# Binding an HMA domain with a helical minibinder

This site on an HMA domain-containing protein from Pseudomonadota poses a mixed chemical problem. A binder must cover small residues and exposed backbone while accommodating a histidine, cysteines and charges of both signs.

Target: MIEFEIKDMSCGHCVGAITKAITALDPDAKVQAELPTHRVRVETGVPRAQLEHALRDAGFPPTPVL

Starting 80-residue minibinder: SEEEKFRQLEEDIRVIEARVEELEKIEGLSKKQRARLRTIARLLKRLKRKKAAGEPIEELSARMGRIVRMLARLRIAIAQ

In silico complex, binder last:
Amino acid sequence: MIEFEIKDMSCGHCVGAITKAITALDPDAKVQAELPTHRVRVETGVPRAQLEHALRDAGFPPTPVL
Amino acid sequence: SEEEKFRQLEEDIRVIEARVEELEKIEGLSKKQRARLRTIARLLKRLKRKKAAGEPIEELSARMGRIVRMLARLRIAIAQ
């Protein structure tokens, strides 16, 4: 279970775009997006770093973990 | 439900319009970035016309999905 905060996820179709980017990497991934909190939870075997790259490429960079 | 999908689409249109308006006020956009913004604005106007003309929700959602992806990428480019 991997969780992201994506502050730019501000609309319903944004959720769709994010989901599409993740399922392109893993068609079996289960994606749960919570629009009001800007949180996305992903059940997948794909490493976090690869998901982060795909999300950034789609225009939805997750909040950096610093 | 189909009614819920239309309600979501209408709210998304408002959100995206507001974001486009914010970007239009930025003075430092490159010629290429401003052209991309104009294209997005034009596509959004076309989506609204097709919605008013009764285009099916699946088609309207596909249009919105493309607009959202284009806008997301443009916002990243501007932030660079």

All structures and shifts in binding described here are computed, and none has been checked by experiment.

Binder helix 1 lies against target S10 through H13, while helix 3 runs from target H13 toward G59, F60 and P61. Each variant is built on, and compared with, the best design so far, called the incumbent. Residues belong to the binder unless marked as the target's.

## L9→N/V15→H/M64→N

L9 grazes target H13, V15 grazes target S10 and C11, and M64 rests against target H13. The variant is far inferior by the score and has no reliable pose. Losing nonpolar surface may loosen both fold and interface, though no single mutation can be blamed.

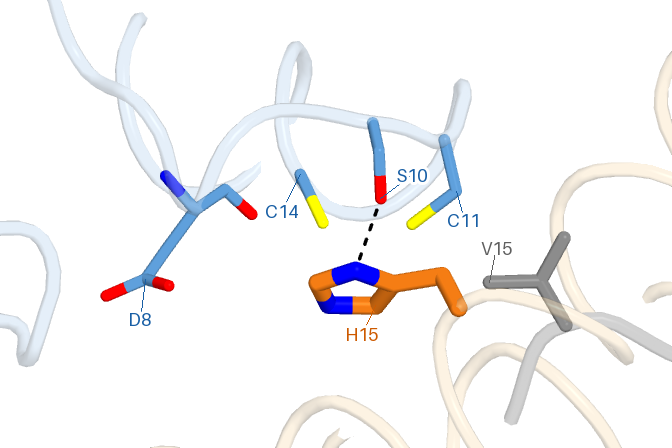
V15→H near target D8, S10, C11 and C14, with the old side chain gray, the new one orange and target residues blue. Here and below, any dashes link polar atoms that lie close in one sampled model; the text goes by what most predictions agree on, which may be fewer bonds.

## Q8→H/V15→I

Q8 lies against target G12, and V15 skims target S10 and C11. By the score, this pair is inferior. I15 now meets target C11, but H8 makes no lasting contact, a loss that may outweigh the gain.

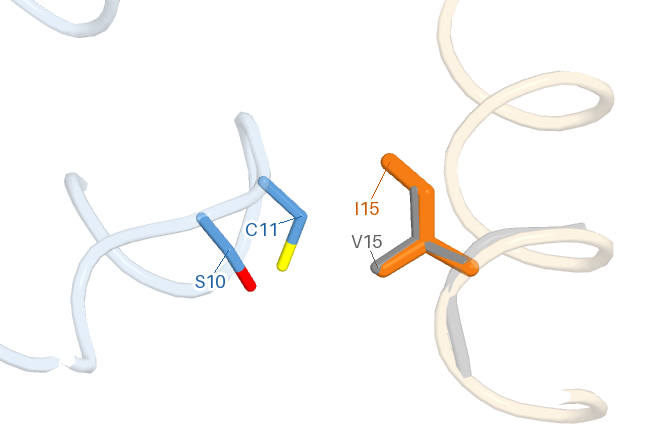
V15→I beside target S10 and C11.

## R19→E

R19, on helix 1, hydrogen-bonds to target S10. Reversing its charge proves far inferior by the score, and no dependable pose emerges. Repulsion from nearby target D8 may contribute in this sequence context, but there are no contacts to confirm it.

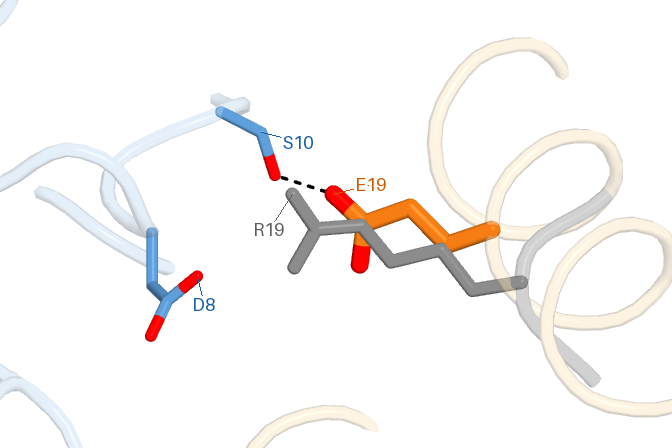
R19→E near target D8 and S10.

## R75→K

R75, on helix 3, leans on target D8 and forms a salt bridge with it. The score is essentially unchanged, so the starting design remains the incumbent. K75 keeps the bridge, suggesting that either cation serves. Elsewhere, V15 settles against target S10 while R19 loses its hydrogen bond there.

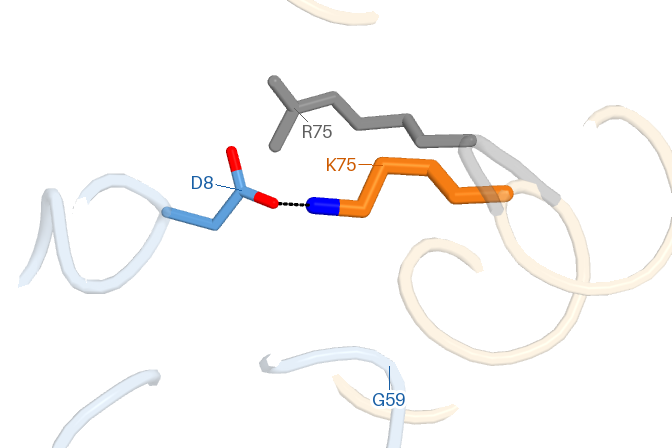
R75→K beside target D8 and G59.

## E17→T/I76→Y

E17, on helix 1, has no stable target contact, while I76, on helix 3, covers target G59 and P61. This variant is superior by the score and becomes the incumbent. Y76 keeps those contacts and also reaches target R56, whereas T17 stays out of the interface. A broad ring lying over glycine and proline is the likelier cause, although the mutations are not tested separately.

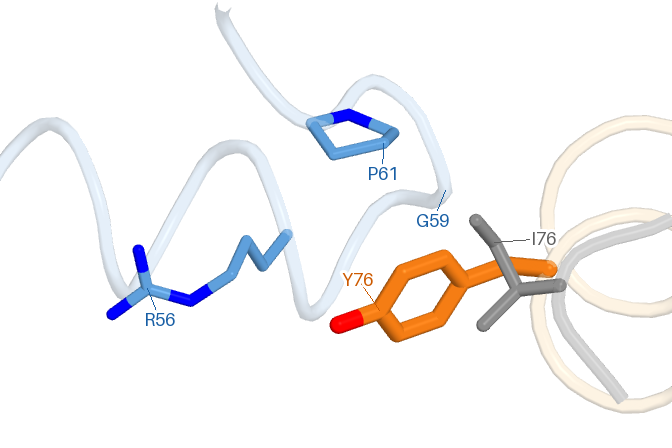
I76→Y with target R56, G59 and P61.

## V15→S/G65→K

V15 lightly brushes target S10, as G65 on helix 3 does target H13. The result is far inferior by the score, with no trustworthy pose. Lysine may crowd the histidine where glycine leaves room, and serine may weaken local packing.

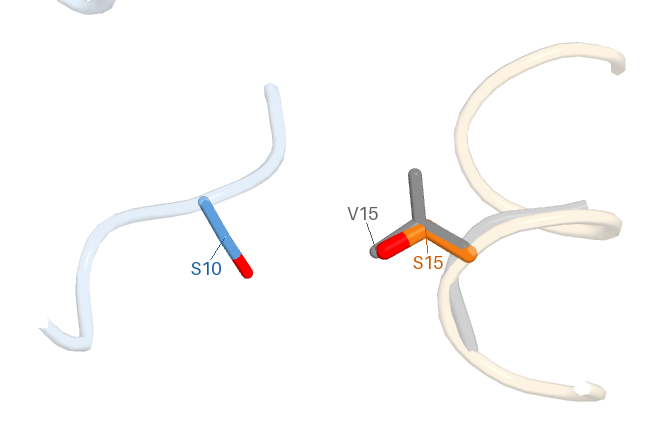
V15→S near target S10, overlaid on the incumbent's pose.

## D12→Q/V68→L/Y76→D

D12 touches target C11 and hydrogen-bonds to the backbone of target G12 and H13, as well as to that histidine's side chain. V68 sits against target H13 and C14, and Y76 covers target R56, G59 and P61. Replacing all three is far inferior by the score and leaves the pose unresolved. Aspartate suits the exposed backbone amides at the start of a helix, so its loss may matter, but the other mutations also disturb contact sites.

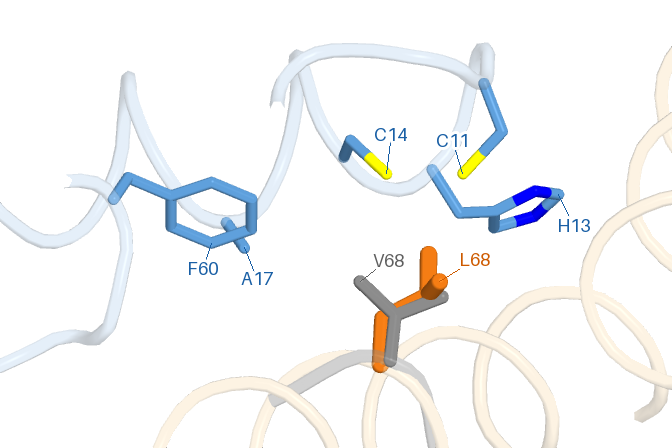
V68→L near target H13, C14 and F60, overlaid on the incumbent's pose.

## D12→L/R73→K/R75→E

D12 hydrogen-bonds to target G12 and H13, R73 contacts target A58, and R75 pairs with target D8. By the score the variant is far inferior, and it cannot be placed with confidence. Leucine's side chain cannot hydrogen-bond, and E75 would face another acid, so either could be responsible.

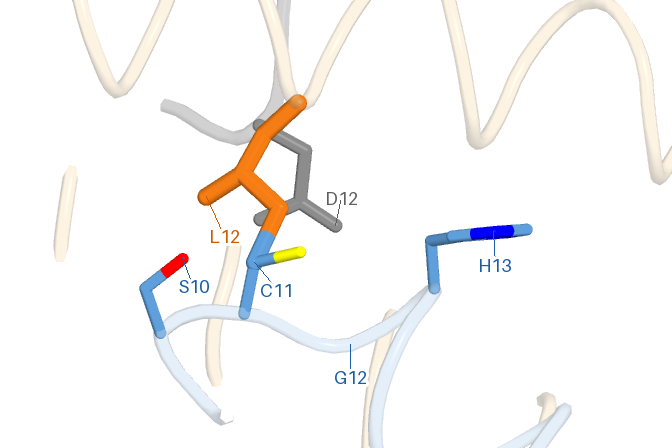
D12→L beside target S10, C11, G12 and H13.

## M64→Y/V68→W/Y76→M

M64 and V68 both lie against target H13, V68 also meets target C14, and Y76 spans target R56, G59 and P61. This combination comes out far inferior by the score, without a credible pose. The aromatics may overfill the space around the histidine, while methionine gives up the flat ring at 76.

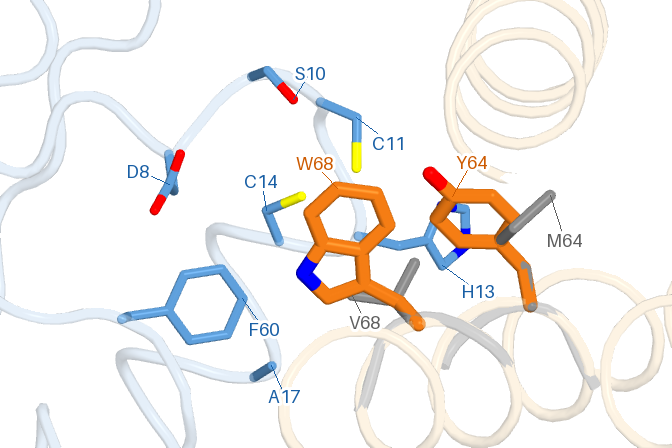
V68→W and M64→Y around target C11, H13 and C14, overlaid on the incumbent's pose.

## Y76→D

Here only the tyrosine covering target R56, G59 and P61 changes. The single mutation is far inferior by the score. D76 retains only target G59, and S61 loses its hydrogen bond to target H13. A short, charged side chain apparently cannot replace the ring's surface.

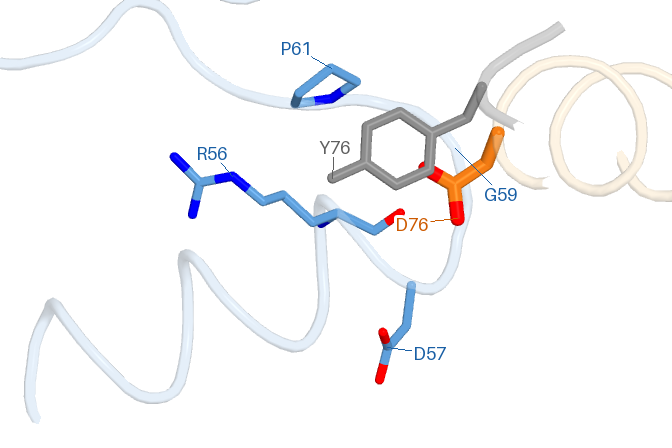
Y76→D with target R56, D57, G59 and P61.

## R19→D/R46→E/M64→F

R19 hydrogen-bonds to target S10, M64 contacts target H13, and R46, on helix 2, has no persistent target contact. The score marks this variant as far inferior, and its pose is uncertain. Charge reversal or a rigid ring beside the histidine could be at fault, but the contacts cannot say which.

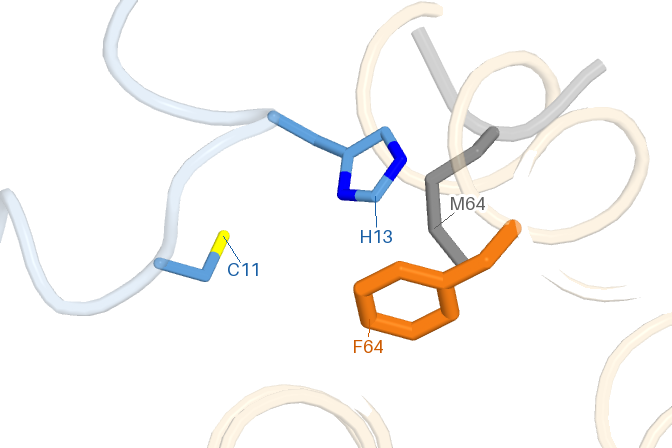
M64→F near target C11 and H13.

## R69→E

R69, on helix 3, rests on target A17 with its positive charge close to target K20. Glutamate is superior by the score and joins the incumbent. E69 forms a salt bridge with target K20, so the gain probably comes from turning repulsion into attraction.

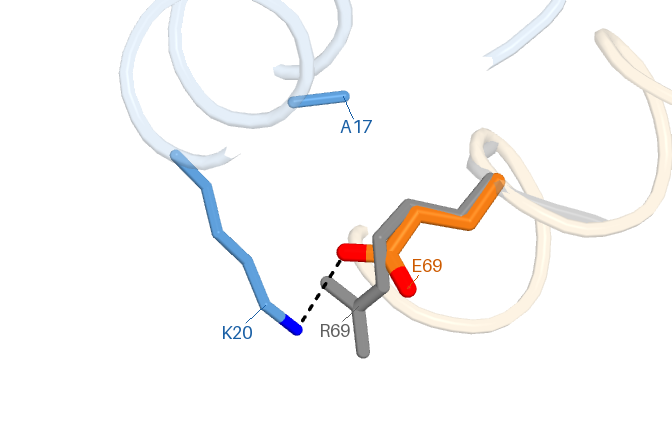
R69→E beside target A17 and K20.

## G65→T/E69→L

G65 only skims target H13, and E69 pairs with target K20. Together the mutations are far inferior by the score. L69 lies on target A17, T65 grazes target H13, A17 and K20, and L9 closes on target H13. The added packing seems not to repay the lost salt bridge, though a side chain at 65 may carry its own cost.

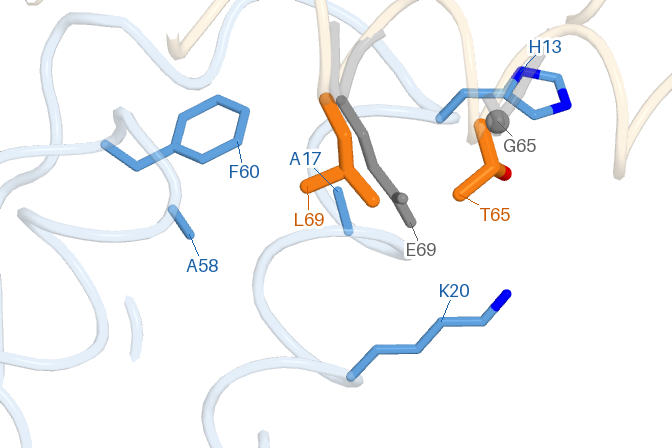
E69→L and G65→T near target H13, A17 and K20.

## V15→W/V68→M/R75→N

V15 brushes target S10 and C11, V68 abuts target H13 and C14, and R75 bridges to target D8. Far inferior by the score, this variant yields no reliable pose. Extra bulk near the cysteines and the missing positive charge are both plausible causes.

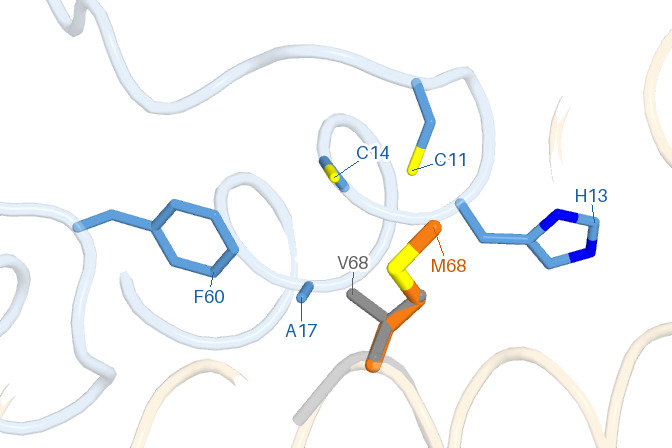
V68→M near target C11, H13 and C14, overlaid on the incumbent's pose.

## L9→T/V15→L

Both residues make only glancing contact, L9 with target H13 and V15 with target S10 and C11. The pair is inferior by the score. T9 remains marginal, L15 and V68 now press on target C11, and S61 stops packing against target H13. These contacts do not clearly explain the decline.

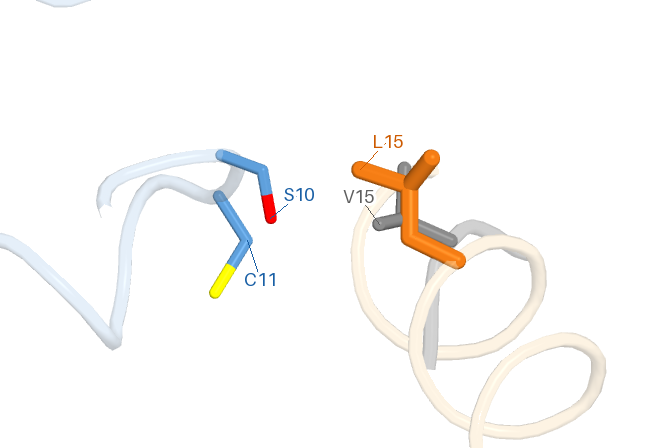
V15→L beside target S10 and C11.

## R14→P/R19→E/K45→R

R19 hydrogen-bonds to target S10, while R14 on helix 1 and K45 on helix 2 have no lasting target contact. By the score this variant is superior, and it becomes the incumbent. E19 also hydrogen-bonds to target S10, and P14 and R45 stay off the interface. L9, V15 and I16 gain packing on target H13, S10 and C11 respectively, while S61 loses its packing on target H13.

Because R19→E alone is far inferior in the starting design, context appears decisive. Proline often bends a helix and may reseat helix 1, but K45→R and the mutations already adopted could also contribute.

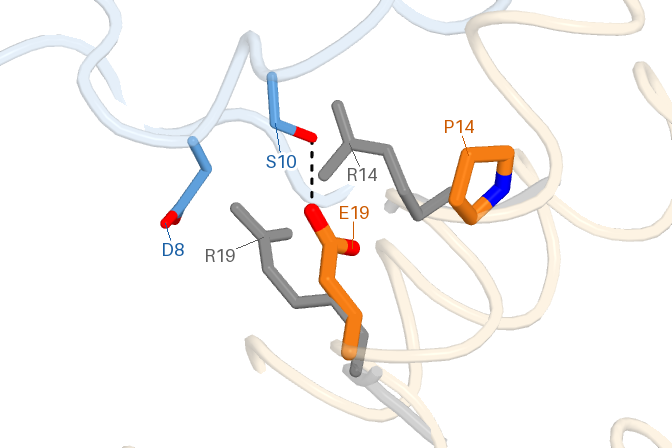
R19→E and R14→P with target D8 and S10.

## Y76→Q

Y76 still lies across target R56, G59 and P61. Glutamine there is far inferior by the score. It reaches the same residues only faintly. Since neutral glutamine and charged aspartate both fare badly, loss of the ring is the likely common cause.

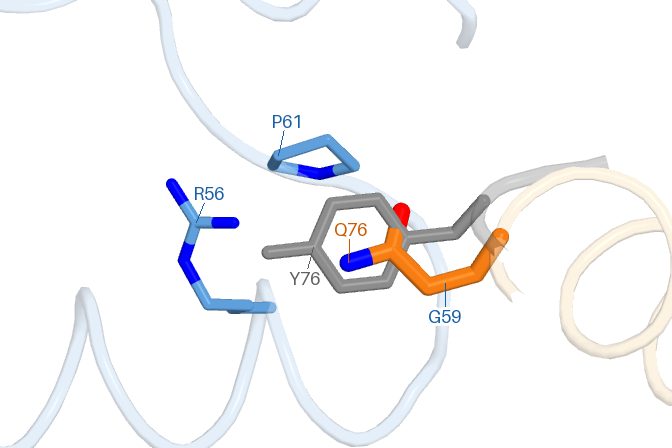
Y76→Q with target R56, G59 and P61.

## The resulting design and what the predictions favor

The best design carries R14→P/E17→T/R19→E/K45→R/R69→E/I76→Y. It is far superior to the start by the score, and its interface is predicted with confidence.

Final sequence: SEEEKFRQLEEDIPVITAEVEELEKIEGLSKKQRARLRTIARLLRRLKRKKAAGEPIEELSARMGRIVEMLARLRYAIAQ

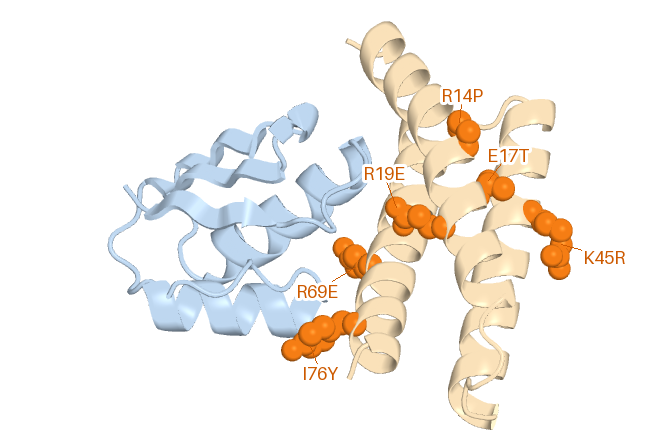
The final complex, with the target pale blue, the binder pale orange and side chains that differ from the start as orange spheres.

On helix 1, the predictions favor keeping D12 hydrogen-bonded to target G12 and H13, with Q8, L9, V15 and I16 packed around it. Position 19 hydrogen-bonds to target S10, and its preferred charge appears to depend on the surrounding sequence.

On helix 3, they favor a small polar S61 and nonaromatic, hydrophobic M64 and V68 around target H13, with A72 against target G59 and F60. The clearest preferences are an acid at 69 facing target K20 and tyrosine at 76 across target R56, G59 and P61. Either arginine or lysine suits position 75 near target D8.

The predictions disfavor smaller polar residues at 76 and a positive charge at 69. Replacing D12 or V15, or adding bulk at 64, 65 or 68, also looks risky, although that evidence comes only from combined mutations.